Reshaping a minibinder against trigger factor

Our target was the FKBP-type PPIase domain of trigger factor, a ribosome-associated chaperone, from Chlorobium phaeobacteroides. The site was a patch of beta strands bordered by short helices and loops, with several aromatic side chains.

Target sequence: TDTVIGDVEKLDAAGEPEEGGKTENHHFNLEYLPEDNPFRISLEGAKAGETVNVATTQKDPNTPVVSYRITVKEVKRLELP

Starting minibinder, 77 residues: MNMSPAQIEIYAEIVQQMLLNEPDKDAEKAVDRALKAADNGASPKELKRLMRDVYDKVKKAGRTNARKVLEQMFASQ

A model of the two together, with the target as the first chain:
């Protein structure tokens, strides 16, 4: 299971990065995420240099989807049992 | 060594998504409060306090993977 390191930008409703919503070098430990978690789905198999979009699942259908753009900088592949 | 509000918000969003699969009403309320506080411009200090409450709730509920994500967050300070 991989650890993905990337820059994360929170997106507004128009799909543009929100001011102040950028985080650099966030560490995603995919092993902790369920297979149907949107962060895992989008980052599984990603490679350095790729950009992926993650749209969160909202329990209340009236709540707007929160979206993130993640630019993958490094992938650490762990083959531990 | 201060996490930004944006960094804390990412952890809160990840945990909220994990709770869709392993629900716990108290943890869900705690993470919702943290996300709403982040949207309202709460300080990193306030957000960390709210995230400690999330941690306590997921730990009490036995949500092992959510607990590990939050331990990663607190260890990264």

All the complexes were computer models, and all the binding outcomes were predicted from them, with nothing measured.

The binder's first helix lay across the target's His26, Phe28, Phe39 and Tyr68. Its second helix supplied salt bridges to target Lys10 and Lys59, and its fourth met target His27, Asn29 and Tyr32. Each design was made from the best so far, the incumbent, and compared with it.

The first design had phenylalanine in place of Ile14, a first-helix residue resting on the target's Phe28 and Phe39. It came out behind in the prediction. The ring kept both partners and reached target Leu33, but binder Asn21 lost its hydrogen bond to target Asp36. The extra bulk may have disturbed the seating of the helix.

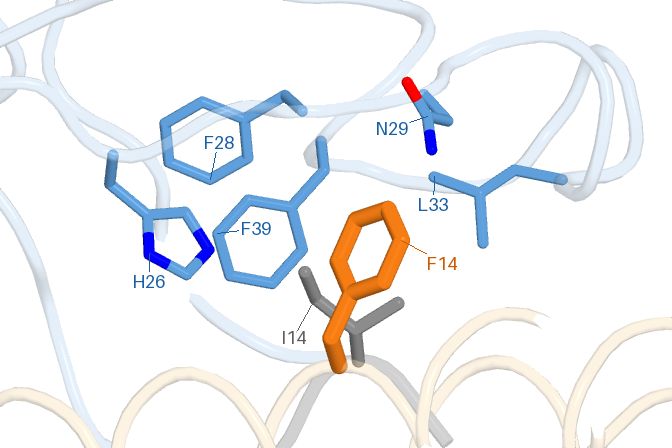
Phenylalanine in place of Ile14 near target Phe28, Leu33 and Phe39, with the old side chain gray, the new one orange and target residues blue. In every panel, a dashed line is a polar contact in that particular model; the text goes by what most predictions agree on, which may be fewer bonds.

Next came leucine in place of Met18, which touched the target's Leu33 and Pro34 one turn further along. This design came out ahead in the prediction and became the incumbent. Leucine met the same loop residues, while binder Glu13 gained a hydrogen bond to target Thr56. A less flexible hydrophobic side chain perhaps settled there more easily.

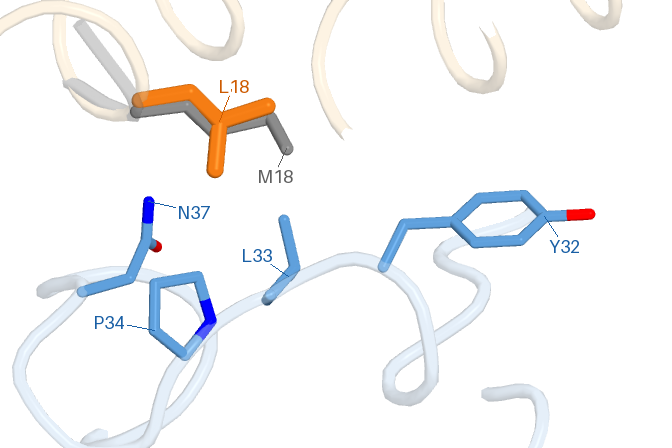
Leucine in place of Met18, beside target Leu33 and Pro34.

With Leu18 carried forward, valine went in place of Tyr11, which leaned on target His26. The prediction was about level, so the incumbent stayed. Valine only grazed the histidine, suggesting that a large ring contributed little here.

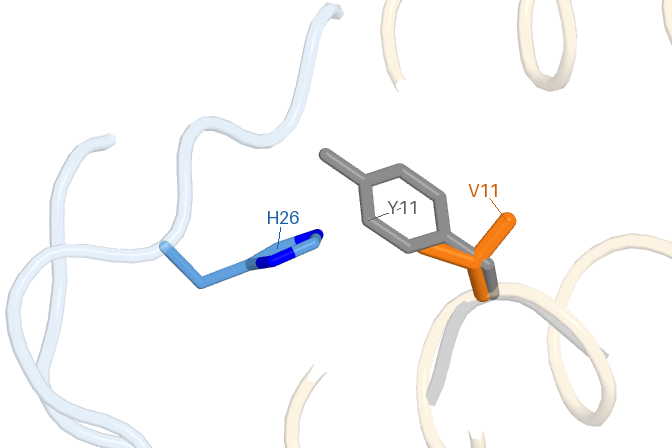
Valine in place of Tyr11, beside target His26.

Another design put lysine in place of Asn21, the first-helix residue hydrogen-bonded to target Asp36. It finished roughly even with the incumbent and was set aside. Lysine formed a salt bridge with the aspartate, but on a loop, where water probably competed, that may have been worth no more than the hydrogen bond.

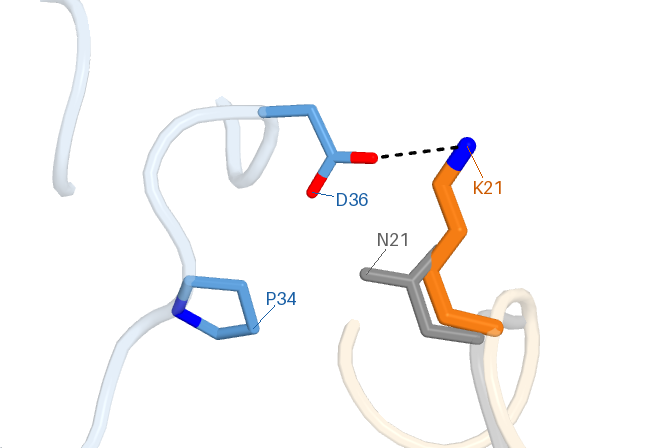
Lysine in place of Asn21, near target Pro34 and Asp36.

Two mutations then came together: leucine in place of Ile14, against target Phe28 and Phe39, and arginine in place of Glu28, the second-helix partner of target Lys59. The prediction hardly moved, and neither was kept. Leucine retained both aromatic contacts, while arginine found no lasting partner. Unless the effects cancelled, position 14 accepted a side chain of similar size and the salt bridge was dispensable.

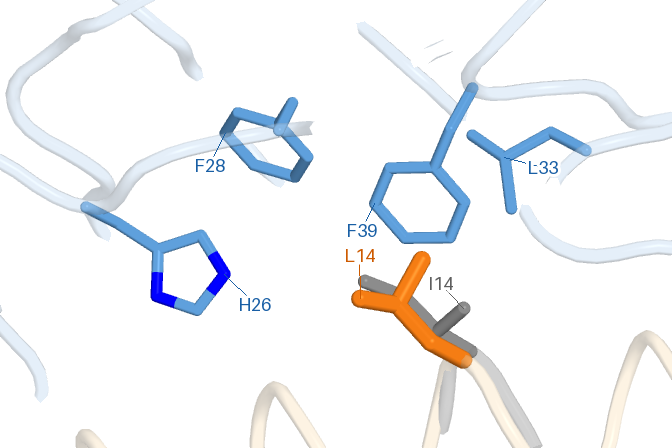
Leucine in place of Ile14, near target Phe28 and Phe39.

Alanine was tried in place of Glu9, which lay along target Lys10 and paired with its charge. This design came out about level, leaving the incumbent unchanged. Alanine made no persistent contact, so this salt bridge also seemed to add little.

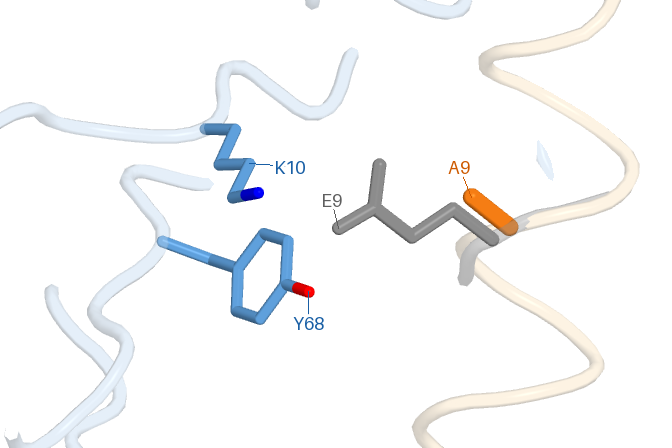
Alanine in place of Glu9, near target Lys10 and Tyr68.

Then came phenylalanine in place of Tyr11, the neighbor of target His26. The predicted result was a near tie, and tyrosine stayed. The ring still rested on the histidine, and the hydroxyl appeared unnecessary.

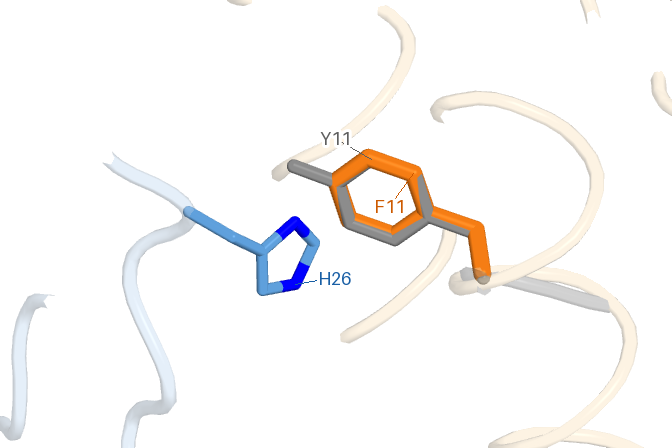
Phenylalanine in place of Tyr11, beside target His26.

The following design combined isoleucine in place of Glu9, the partner of target Lys10, with asparagine in place of Ile10, which nestled among target Val8, Thr23 and His26. It came out far behind in the prediction. The binder could not be placed reliably, so there were no new contacts to read. Since position 9 had tolerated alanine, the likelier cause was a polar amide in the greasy spot at position 10, though neither mutation was tested alone.

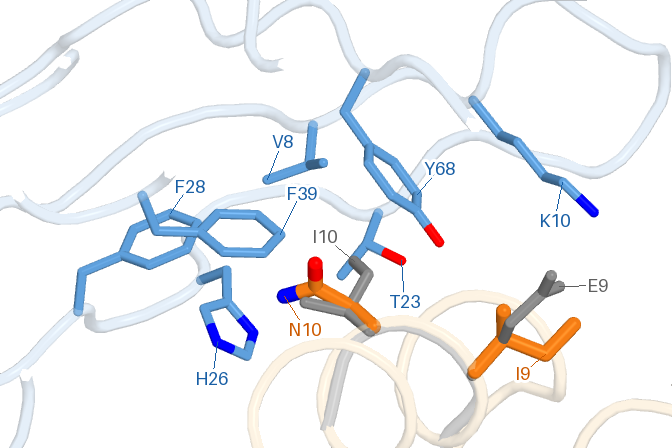
Asparagine in place of Ile10 and isoleucine in place of Glu9, overlaid on the earlier design's pose near target Val8, Lys10, Thr23 and His26.

Glycine went in place of Gln17, which touched target Pro38, Thr56 and Thr57 and hydrogen-bonded to the Thr57 backbone. The prediction put this design behind the incumbent. Glycine held none of those contacts, and binder Gln72 lost its hydrogen bond to target Asn29. Both the missing side chain and glycine's tendency to loosen a helix could have contributed.

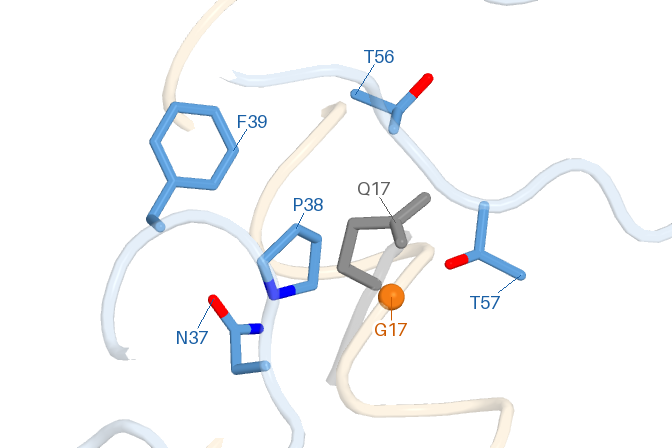
Glycine in place of Gln17, near target Pro38, Thr56 and Thr57.

Next was leucine in place of Ile10, in its niche among target Val8, Thr23 and His26. Coming out ahead in the prediction, this design took over as incumbent. Leucine kept those neighbors and also reached target Phe39 and Tyr68. Branching farther from the backbone apparently let the same hydrophobic volume fit the aromatic patch better.

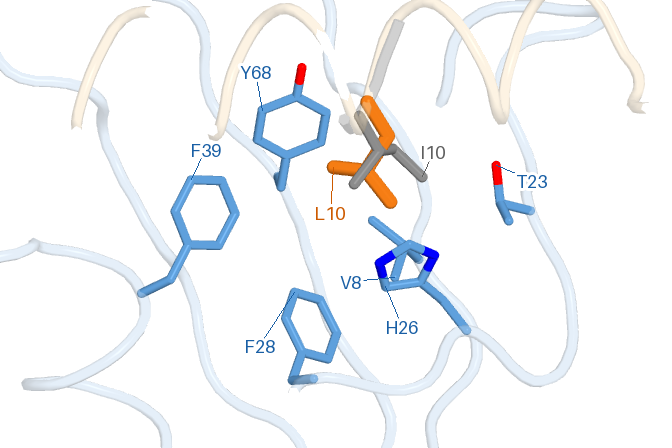
Leucine in place of Ile10, among target Val8, Thr23, His26, Phe39 and Tyr68.

On that background, serine went in place of Met1, which had no regular contact with the target, and arginine in place of Glu13, which by then touched target Val66 and Tyr68. The pair came out ahead in the prediction, and both were carried forward. Serine stayed out of the interface. Arginine kept the old contacts, reached target Thr56 and hydrogen-bonded to Tyr68, despite lying near the target's positive Lys10. Position 13 looked the likelier source of the gain, but the mutations were not separated.

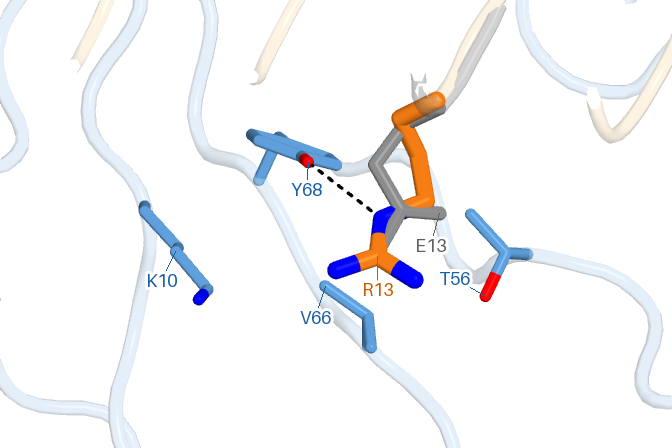
Arginine in place of Glu13, near target Lys10, Thr56, Val66 and Tyr68.

Threonine then went in place of Arg13, which spanned target Thr56, Val66 and Tyr68. Little changed in the prediction, and arginine remained. Threonine touched target Phe39 and Tyr68 and preserved the hydrogen bond to the tyrosine, suggesting that neither length nor positive charge was required.

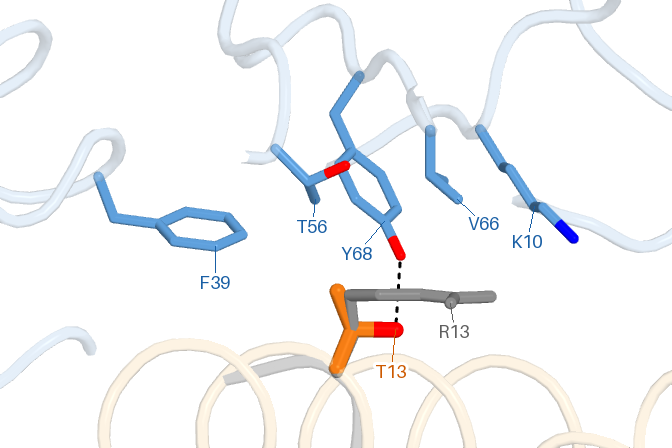
Threonine in place of Arg13, near target Phe39 and Tyr68.

On the fourth helix, one design had glycine in place of Val69, which rested on target Tyr32, and tyrosine in place of Gln72, which hydrogen-bonded to target Asn29 and the His27 backbone. It fell behind in the prediction. Glycine lost touch with Tyr32, while the new tyrosine lay against His27 and hydrogen-bonded to it, without the link to Asn29. Lost packing, a floppier helix or altered hydrogen bonding could each have been responsible.

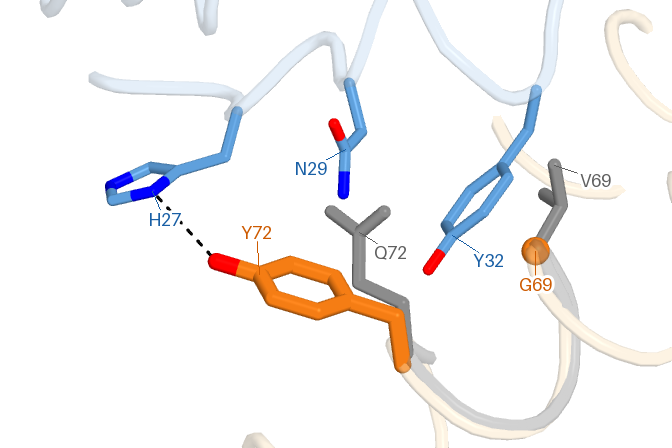
Tyrosine in place of Gln72 and glycine in place of Val69, near target His27, Asn29 and Tyr32.

Back on the first helix, aspartate went in place of Asn21, the hydrogen-bond partner of target Asp36. The design came out essentially even and was not adopted. Aspartate touched target Pro34 and sat close to the like charge of Asp36. With lysine also level, charge seemed to matter little here.

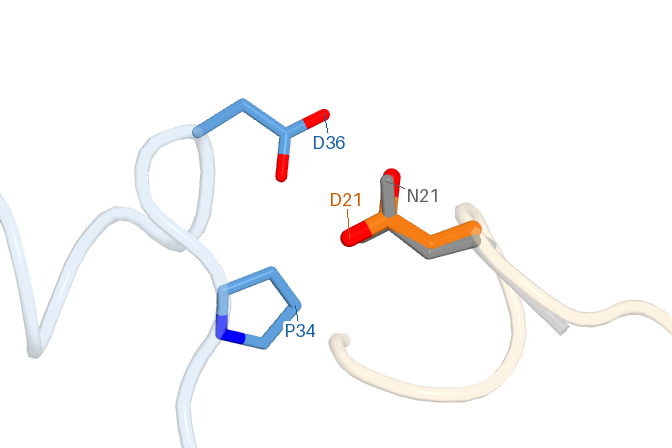
Aspartate in place of Asn21, near target Pro34 and Asp36.

Tryptophan was tried in place of Leu20, which lay against the target's Thr57 and Lys59. In the prediction, it came out behind. The indole kept both contacts and reached target Thr63, but binder Leu10 lost target Thr23, and binder Arg13 lost its hydrogen bond to target Tyr68. Accommodating the ring at this loop may have shifted the rest of the helix.

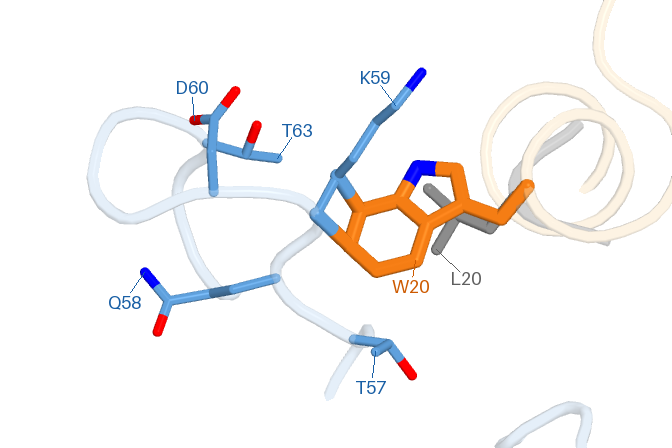
Tryptophan in place of Leu20, near target Thr57, Lys59 and Thr63.

Another pairing put histidine in place of Tyr11, beside target His26, and aspartate in place of Gln17, which touched target Thr56 and Thr57 and bonded to the latter's backbone. This design came out far behind in the prediction. Histidine still met His26, and aspartate touched target Pro38 and hydrogen-bonded to Thr57. However, binder Arg13 lost target Thr56 and its bond to Tyr68, and binder Asp39 lost its salt bridge to target Lys10. Given the earlier tolerance at position 11, a short, charged residue at 17 was the stronger suspect, although no design isolated it.

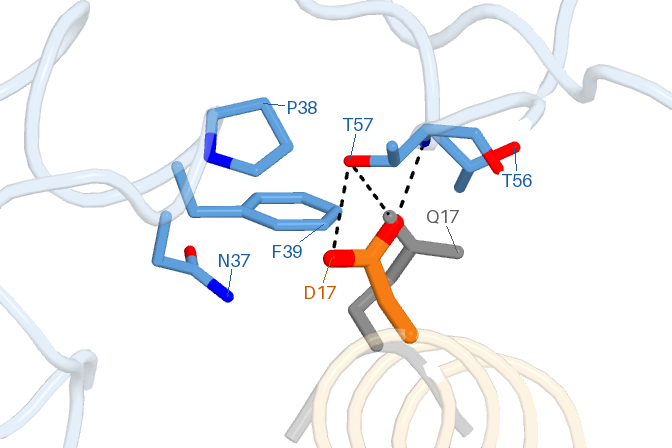
Aspartate in place of Gln17, near target Pro38, Thr56 and Thr57.

The best design overall therefore carried Ser1, Leu10, Arg13 and Leu18. It came out far ahead of the start in the prediction, with a confidently modeled interface.

Final sequence: SNMSPAQIELYARIVQQLLLNEPDKDAEKAVDRALKAADNGASPKELKRLMRDVYDKVKKAGRTNARKVLEQMFASQ

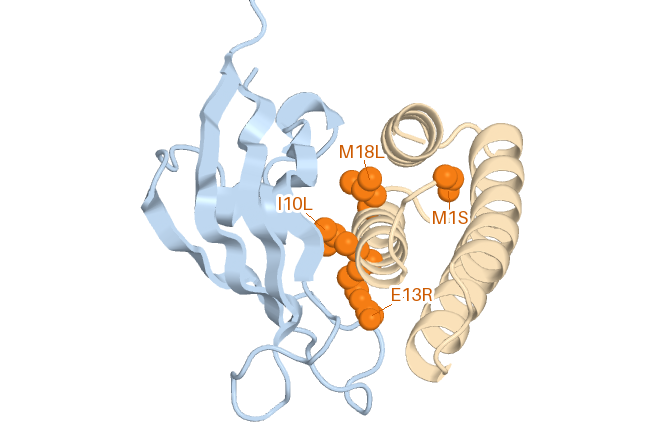
The whole final complex, with the target pale blue, the binder pale orange and side chains that differ from the start as orange spheres.

So what did this target want? The predictions favored medium-sized aliphatic side chains along the binder's first helix: leucine at 10 reaching target Phe39 and Tyr68, isoleucine or probably leucine at 14 against Phe28 and Phe39, and leucine at 18 against Leu33 and Pro34. Beside that stripe, they favored glutamine at binder position 17, bonded to the target's Thr57 backbone, and arginine or threonine at 13, bonded to its Tyr68. On the fourth helix, keeping Val69 and Gln72 was the safer choice.

Binder positions 9, 11 and 21 tolerated the single mutations tried, and individual salt bridges seemed to count for little. The predictions argued against bulky rings at 14 and 20 and glycine at 17. Less certainly, because the evidence came from paired mutations, they also argued against a polar residue at 10, aspartate at 17 and glycine at 69.